Minibinder edits against RecX

The target is the regulatory protein RecX from Granulosicoccus, or possibly one domain of it.

Target sequence: MNDSLTAEEIAAKEATQAYGAAIRLLASRDHSVVELTRKLKQREHGSVAIDAALVELIEANYVNDARYAELYAEQRMNHGYGPLSIRSKLATRGLDSHHVRRAMQLLDVDWVEQAEKVIYKRFTSHEITDTDQAATARIARFLQGRGFNSSDVLRGLNQARRELGRTPSG

Starting binder sequence: MKKLTEEEKEKFFERLKRDAEILIEMRKEKNVNPTLVKNPVERIEKFLKRHSVPNKKDLEKLLKKLKKMVKELEEEEEEEEEEE

Modelled complex:
Amino acid sequence: MNDSLTAEEIAAKEATQAYGAAIRLLASRDHSVVELTRKLKQREHGSVAIDAALVELIEANYVNDARYAELYAEQRMNHGYGPLSIRSKLATRGLDSHHVRRAMQLLDVDWVEQAEKVIYKRFTSHEITDTDQAATARIARFLQGRGFNSSDVLRGLNQARRELGRTPSG
Amino acid sequence: MKKLTEEEKEKFFERLKRDAEILIEMRKEKNVNPTLVKNPVERIEKFLKRHSVPNKKDLEKLLKKLKKMVKELEEEEEEEEEEE
């Protein structure tokens, strides 16, 4: 049946449609393999077409879970998020514990220093040097909401206070 | 010229062209993540360095469009960040 070549043509068309849908998803942001598979299934693409599209996307490096984890972690850190938030978000994005652990290791960040940077960016020198318990708690709550742990926050705040205290201002 | 047969070169050429054309068409409709666009920019540059192909000017034109697109998209990101 020469019209059975239409079956091969249909399969190729379905793979092309899944590939285009995947590129459209990637256009807004990077995605993990798990995320793409889930979203393509939600858009009613068949598993054979999805698998074929993923093979091409991975070969072309449009999809790469290690890269995604590394770049996303760096981007979140640069926007002032701490390690707890970054790890949680990566897991929600379908990245497994191996990729999450590796990305956090490669970031190679001193989270005390990062907390200090976020503190300087968000708070004025006056707010930072105010040692009142309520003022300290406000800064700590903000950084903890950004995903920094308590120890790193307090150490970062103490470092900022020491640096500003070299100029006597109280 | 290493390792690719003429068939494989033609296959890579068509894939690179397809990917570039998809991204150029999408840019007409919406904002595109410039990180995604940089992928085919790099792949086309590597392909053109390593291989001699007929119609290489077709890929060179697409490469130029993609590079312009990346510049435009990055400028738009800077403006959005400042508007907050």
């Amino acid at each position: 049946m020469n019209d059975s070549l239409t079956a091969e043509e249909i399969a190729a068309k379905e793979a092309t449609q899944a590939y285009g849908a995947a590129i459209r998803l990637l256009a807004s942001r990077d995605h993990s393999v798990v995320e793409l598979t889930r979203k393509l299934k939600q858009r009613e693409h068949g598993s054979v077409a999805i698998d074929a599209a993923l093979v091409e996307l991975i070969e072309a490096n449009y999809v790469n879970d290690a890269r995604y984890a590394e770049l996303y972690a760096e981007q979140r850190m640069n926007h002032g998020y701490g390690p707890l938030s970054i790890r949680s978000k990566l897991a929600t994005r379908g990245l497994d514990s191996h990729h999450v652990r590796r990305a956090m290791q490669l970031l190679d960040v001193d989270w005390v220093e990062q907390a200090e940077k976020v503190i300087y960016k968000r708070f004025t020198s006056h707010e930072i040097t105010d040692t009142d318990q309520a003022a300290t708690a406000r800064i700590a709550r903000f950084l903890q909401g950004r995903g920094f742990n308590s120890s790193d926050v307090l150490r970062g705040l103490n470092q900022a206070r020491r640096e500003l205290g070299r100029t006597p201002s109280g | 010229m290493k390792k690719l047969t003429e068939e494989e070169k033609e296959k890579f050429f068509e894939r690179l062209k397809r990917d570039a054309e998809i991204l150029i068409e999408m840019r007409k409709e919406k904002n595109v993540n410039p990180t995604l666009v940089k992928n085919p920019v790099e792949r086309i540059e590597k392909f053109l360095k390593r291989h001699s192909v007929p119609n290489k000017k077709d890929l060179e034109k697409l490469l130029k469009k993609l590079k312009k697109m990346v510049k435009e998209l990055e400028e738009e990101e800077e403006e959005e960040e400042e508007e907050e």

All structures and effects described here are computed, and none rests on a binding measurement.

Mutant 1 carries R15I and R43P, and scores far below the parent (the best design so far, here the starting binder). In the parent, R15 of helix 1 forms a salt bridge with target E59, and R43 of helix 2 rests against target A60. The mutant cannot be placed reliably on RecX, so its contacts are unknown. Isoleucine cannot replace the charge pair, and proline may disrupt helix 2, but the two effects are not separated.

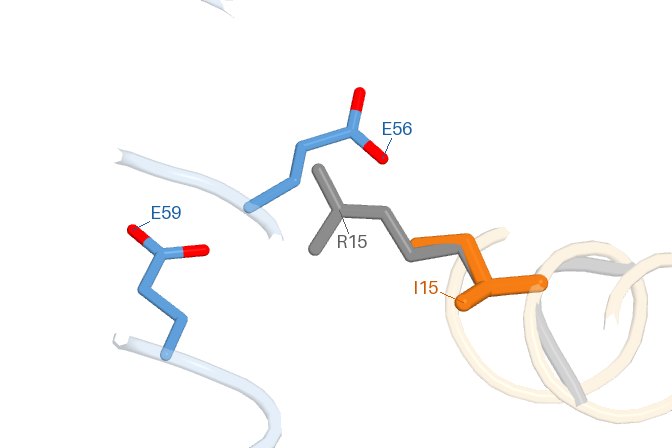
R15I near target E56 and E59, with the mutant laid onto the parent's pose, the old side chain in gray, the new one in orange and target residues in blue. Throughout, dashed lines are the polar contacts of just the one model drawn; the discussion ignores those that don't recur across predictions.

Mutant 2 combines D19Y, M26L, N33S and P34I, and is predicted to be highly damaging. Binder D19 normally hydrogen-bonds to two target tyrosines, Y19 and Y62, while M26 lies across target I23, R24 and A27. Loop residue N33 makes a backbone hydrogen bond with target A27, and P34 has no lasting contact. No dependable complex emerges. One plausible cause is the loss of the small, charged aspartate that links the two tyrosines.

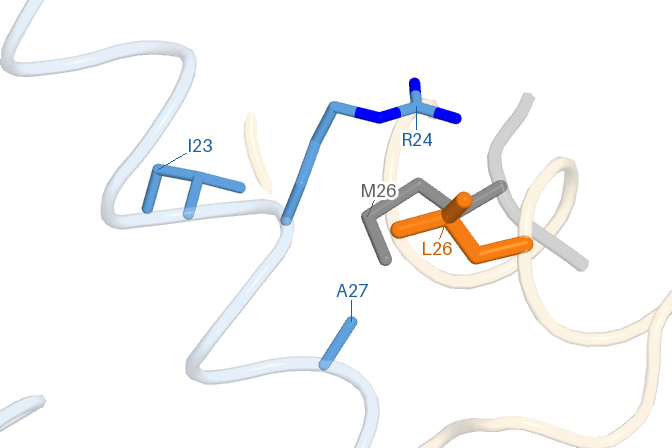
M26L beside target I23, R24 and A27.

Mutant 3, with R15E, R18E, N33D and N39Q, is expected to hurt badly. The parent's R15 and R18 pair with target E59 and E56 respectively, and its N39 hydrogen-bonds to the backbone of target A60 and N61. The mutant's position is uncertain, but reversing both arginines would put negative charges opposite those glutamates, so repulsion is a likely contributor.

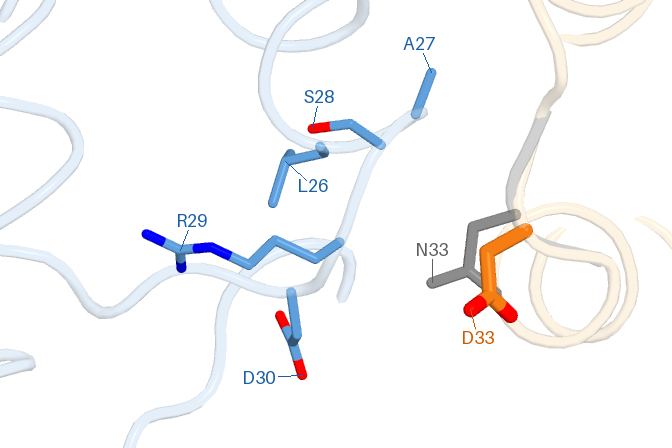
N33D, laid onto the parent's pose, with target L26, A27, S28, R29 and D30.

Mutant 4 pairs D19F with V32M and is predicted to impair binding severely. Phenylalanine cannot accept the hydrogen bonds that binder D19 takes from the target tyrosines, and methionine lengthens a loop side chain that leans on target A27. With no trustworthy model of the complex, the lost hydrogen bonds are a reasonable suspect, though V32M may share the blame.

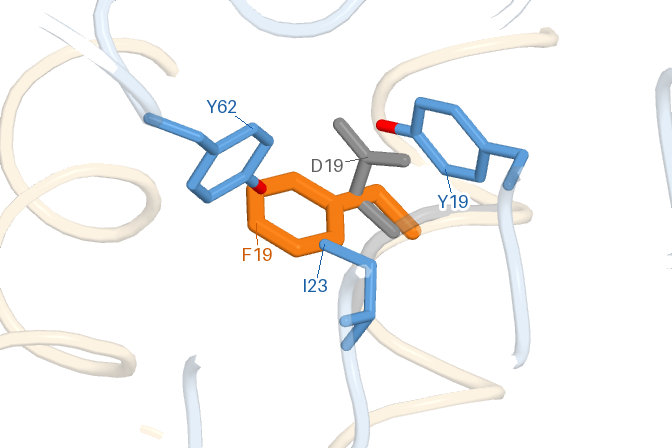
D19F, laid onto the parent's pose, with target Y19, I23 and Y62.

Mutant 5 has R18W, D19L, L36A and R43M, and scores far below the parent. It too lacks a settled placement. The edits remove binder R18's salt bridge to target E56 and binder D19's hydrogen-bonding group. They also shrink L36, which in the parent covers a hydrophobic patch formed by target L26, A27 and Y62. Alanine probably leaves that patch underfilled, although no edit here can be judged alone.

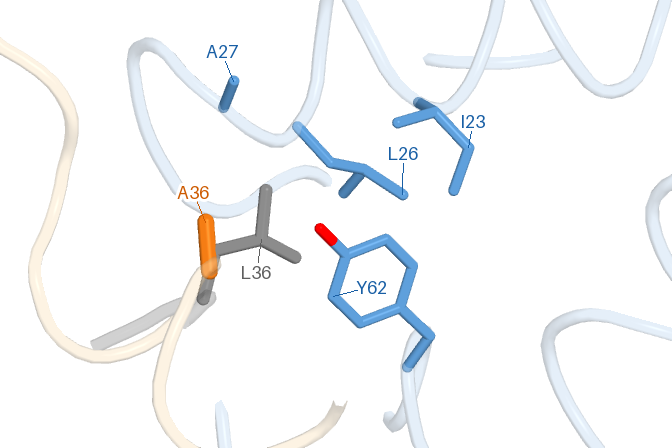
L36A with target I23, L26, A27 and Y62.

Mutant 6 introduces F12M, P40V, H51K and V70I, and is predicted to improve binding. Only position 40 consistently touches RecX, with valine meeting target Y62 as proline does. Elsewhere, binder N33 gains a hydrogen bond to the backbone of target L26 and a contact with A27, and binder R15 settles against target Y19. The R18 salt bridge to target E56 and the N39 bond to target A60 disappear. Removing a proline may steady helix 2, but the other edits could act through the binder's fold. All four carry forward in the new parent.

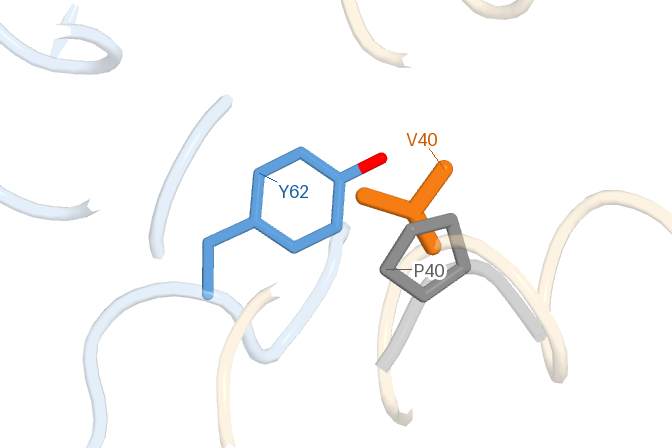
P40V next to target Y62.

In mutant 7, R43M and E83K are predicted to be tolerated, with about the same result as the parent. In this parent R43 touches target A60 and Y62 and hydrogen-bonds to the tyrosine. Methionine keeps both contacts without the hydrogen bond, suggesting that arginine's nonpolar stem does the useful work. Position 83, near the end of helix 3, stays clear of RecX. Neither edit is kept.

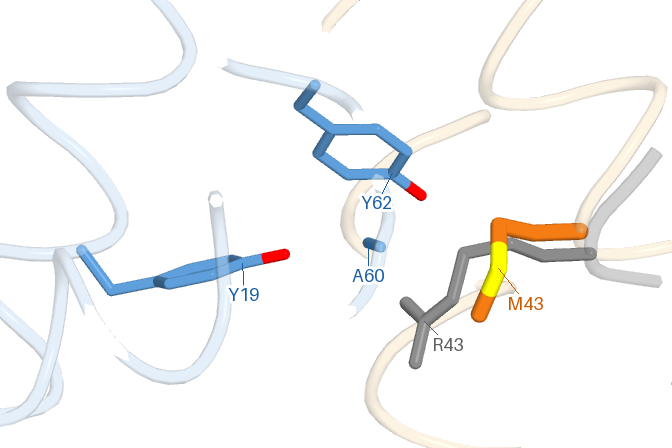
R43M with target Y19, A60 and Y62.

Mutant 8 makes T35E, L36F, R43K and E83A, and is expected to hurt. Binder T35 lies against target R67, and glutamate loses that contact despite its complementary charge. F36 retains target L26 and Y62 but trades A27 for I23, while binder N33 loses its bond to target L26 and its side contact with A27. K43 still touches target A60 and Y62, and position 83 remains uninvolved. The larger ring may be displacing the neighbouring binder loop.

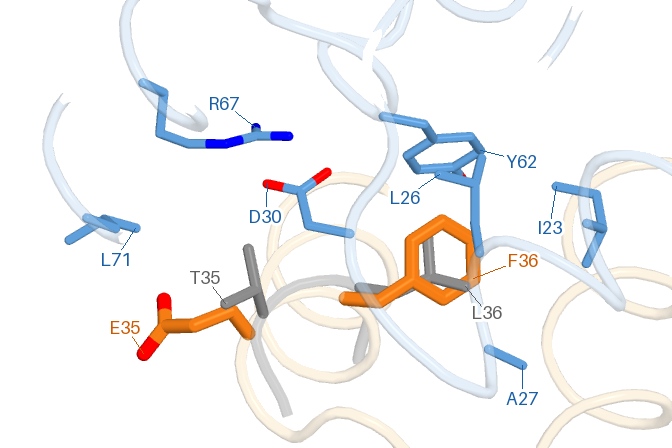
L36F and T35E among target I23, L26, A27, D30, Y62, R67 and L71.

Mutant 9, carrying V32Y and L36F, scores below the parent. Y32 only grazes target A27, which valine sits against. F36 keeps all of leucine's partners and adds target I23, yet binder R15, N33 and T35 lose contact with target Y19, A27 and R67 respectively. Both L36F mutants loosen N33, which suggests that a rigid ring fits poorly here, although L36F is never tested alone.

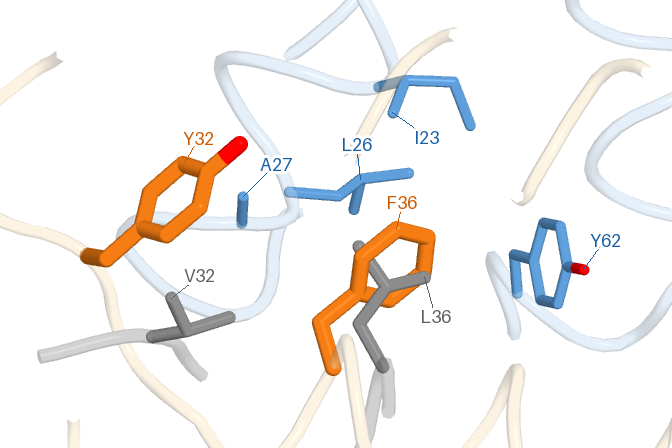
L36F and V32Y with target I23, L26, A27 and Y62.

Mutant 10 contains L36M and E83P, and is expected neither to help nor to hurt. M36 keeps target L26, A27 and Y62 and also reaches I23, while P83 just brushes target R29 and R93. Methionine's flexible chain may adapt to the patch more easily than a ring, but reaching I23 brings no evident benefit. The parent is unchanged.

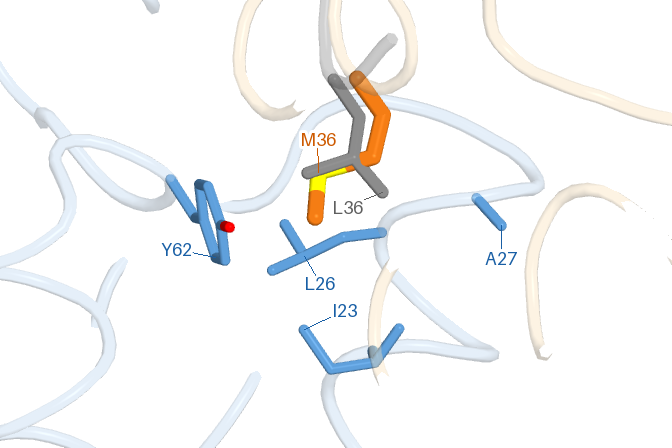
L36M with target I23, L26, A27 and Y62.

For mutant 11, I22V and N39S together are predicted to be advantageous. V22 in helix 1 keeps target I23 but gives up R24. S39 in helix 2 preserves asparagine's hydrogen bond to the backbone of target N61 and its contact with Y62, and adds a hydrogen bond to R67. Binder T35 also gains contact with target D30. Smaller side chains may let the surfaces sit closer, and the new bond may contribute, but neither edit is isolated. This mutant becomes the parent.

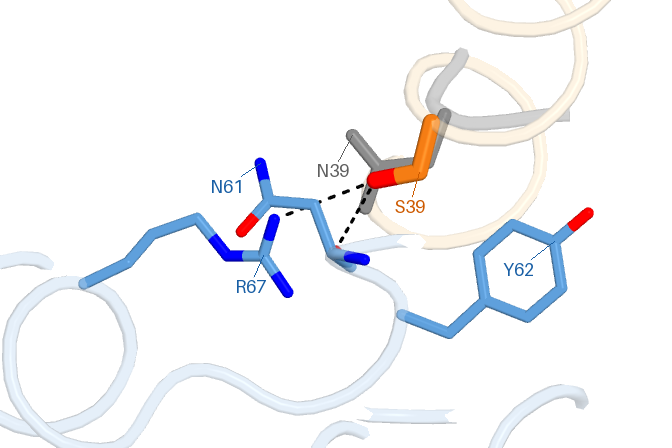
N39S with target N61, Y62 and R67.

Mutant 12 brings together D19M, N33S, L36D and R43V, and is predicted to impair binding heavily. The parent's D19 bonds to both target tyrosines, N33 engages target L26, A27 and R29, and R43 reaches target A60 and Y62. The mutant has no credible bound arrangement. It takes a charge out of a polar site at position 19 and puts one against the hydrophobic patch at position 36, and either could be costly.

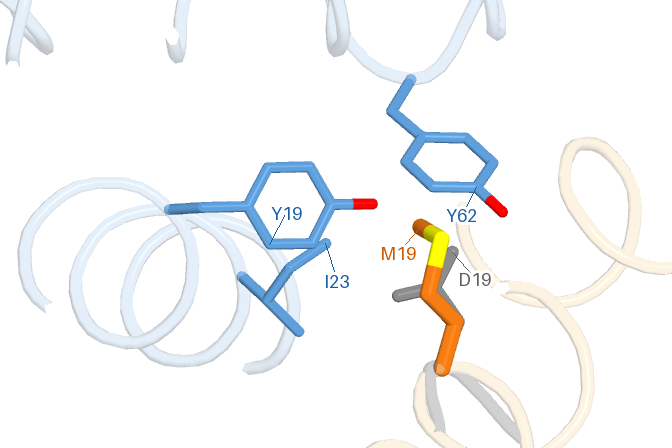
D19M, laid onto the parent's pose, with target Y19, I23 and Y62.

Mutant 13, with E77I and E83R, scores level with the parent. Both positions lie in helix 3 and make no persistent contact with RecX before or after, which probably explains the indifference to charge. Binder M26 loses its contact with target R24 at no apparent cost. The edits are not retained.

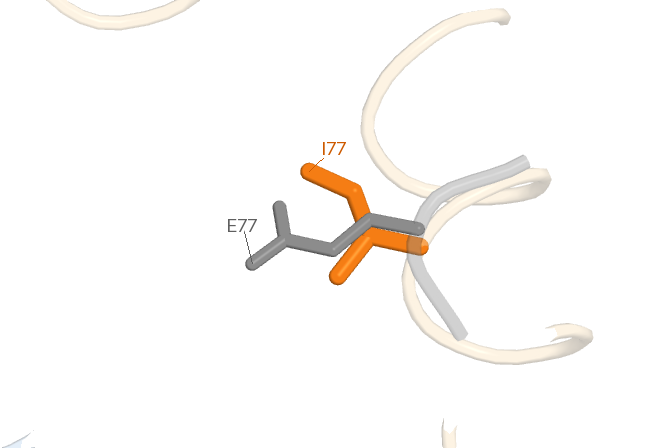
E77I, with no target residue close enough to be drawn.

Mutant 14 carries R15L, T35F, V40I and E84Q, and is predicted to be damaging. L15 still touches target Y19 but cannot form the salt bridge that R15 makes, in this parent, with target E56. F35 leaves target D30 and R67 for L71, and binder S39 loses its hydrogen bond to R67. I40 keeps target Y62, Q84 loses a faint contact with target H79, and binder R18 gains one with target Y19. The lost polar interactions seem the likeliest explanation.

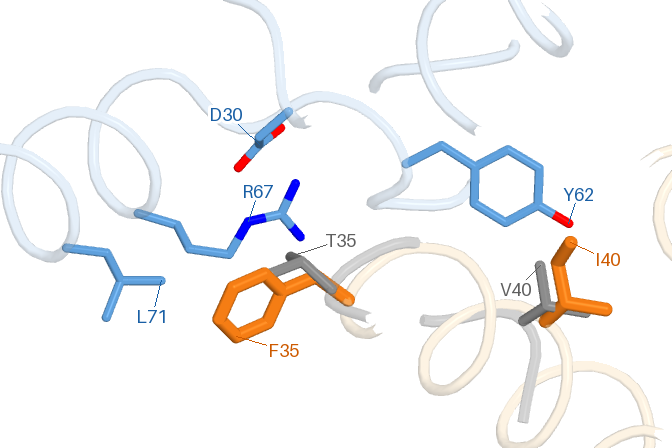
T35F and V40I with target D30, Y62, R67 and L71.

In mutant 15, S39Q and R43M are predicted to be tolerated, leaving the result about the same. Q39 hydrogen-bonds to target N61 and lies against Y62 and R67, without serine's bond to R67. M43 again keeps target A60 and Y62, and binder R15 gains hydrogen bonds to target Y19 and the E56 backbone. Serine's bond to R67 therefore looks replaceable. The parent stays.

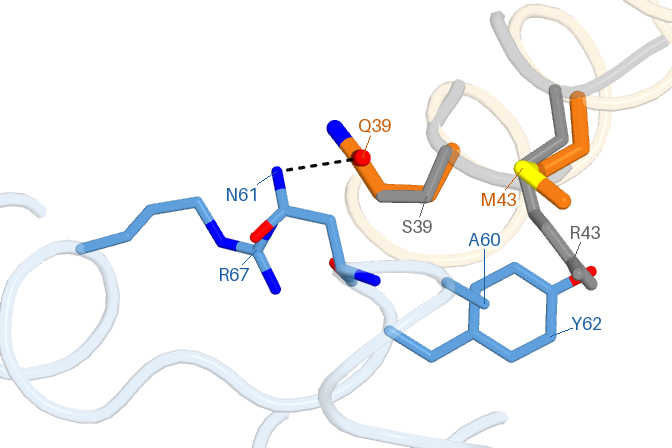
S39Q and R43M with target A60, N61, Y62 and R67.

The best design overall is mutant 11, which carries F12M, I22V, N39S, P40V, H51K and V70I. It scores far above the starting binder, and its interface is modelled with confidence.

Final binder sequence: MKKLTEEEKEKMFERLKRDAEVLIEMRKEKNVNPTLVKSVVERIEKFLKRKSVPNKKDLEKLLKKLKKMIKELEEEEEEEEEEE

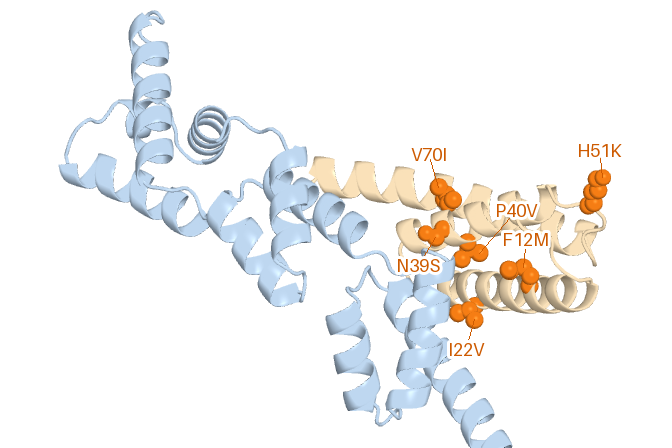
The whole final complex, with the target in pale blue, the binder in pale orange and the side chains that differ from the start as orange spheres.

The predictions favor a binder that surrounds target Y62 and covers the nearby I23, L26 and A27. On helix 1, they favor aspartate at position 19 to bond with target Y19 and Y62, arginine at 15 to pair with a target glutamate, and nonpolar side chains at 22, 23 and 26. In the loop, N33 holds the target backbone at L26 and A27. On helix 2, they favor threonine at 35, leucine or methionine at 36, a polar serine or glutamine at 39 beside target N61 and R67, valine at 40, and a long arginine or methionine at 43. Positions 77 and 83 appear free to vary.

The predictions disfavor replacing binder R15, D19, N33 or T35, placing negative charges opposite target E56 and E59, putting alanine, aspartate or phenylalanine at 36, and putting proline at 43. Every mutant changes several residues, so these single-position preferences are inferences.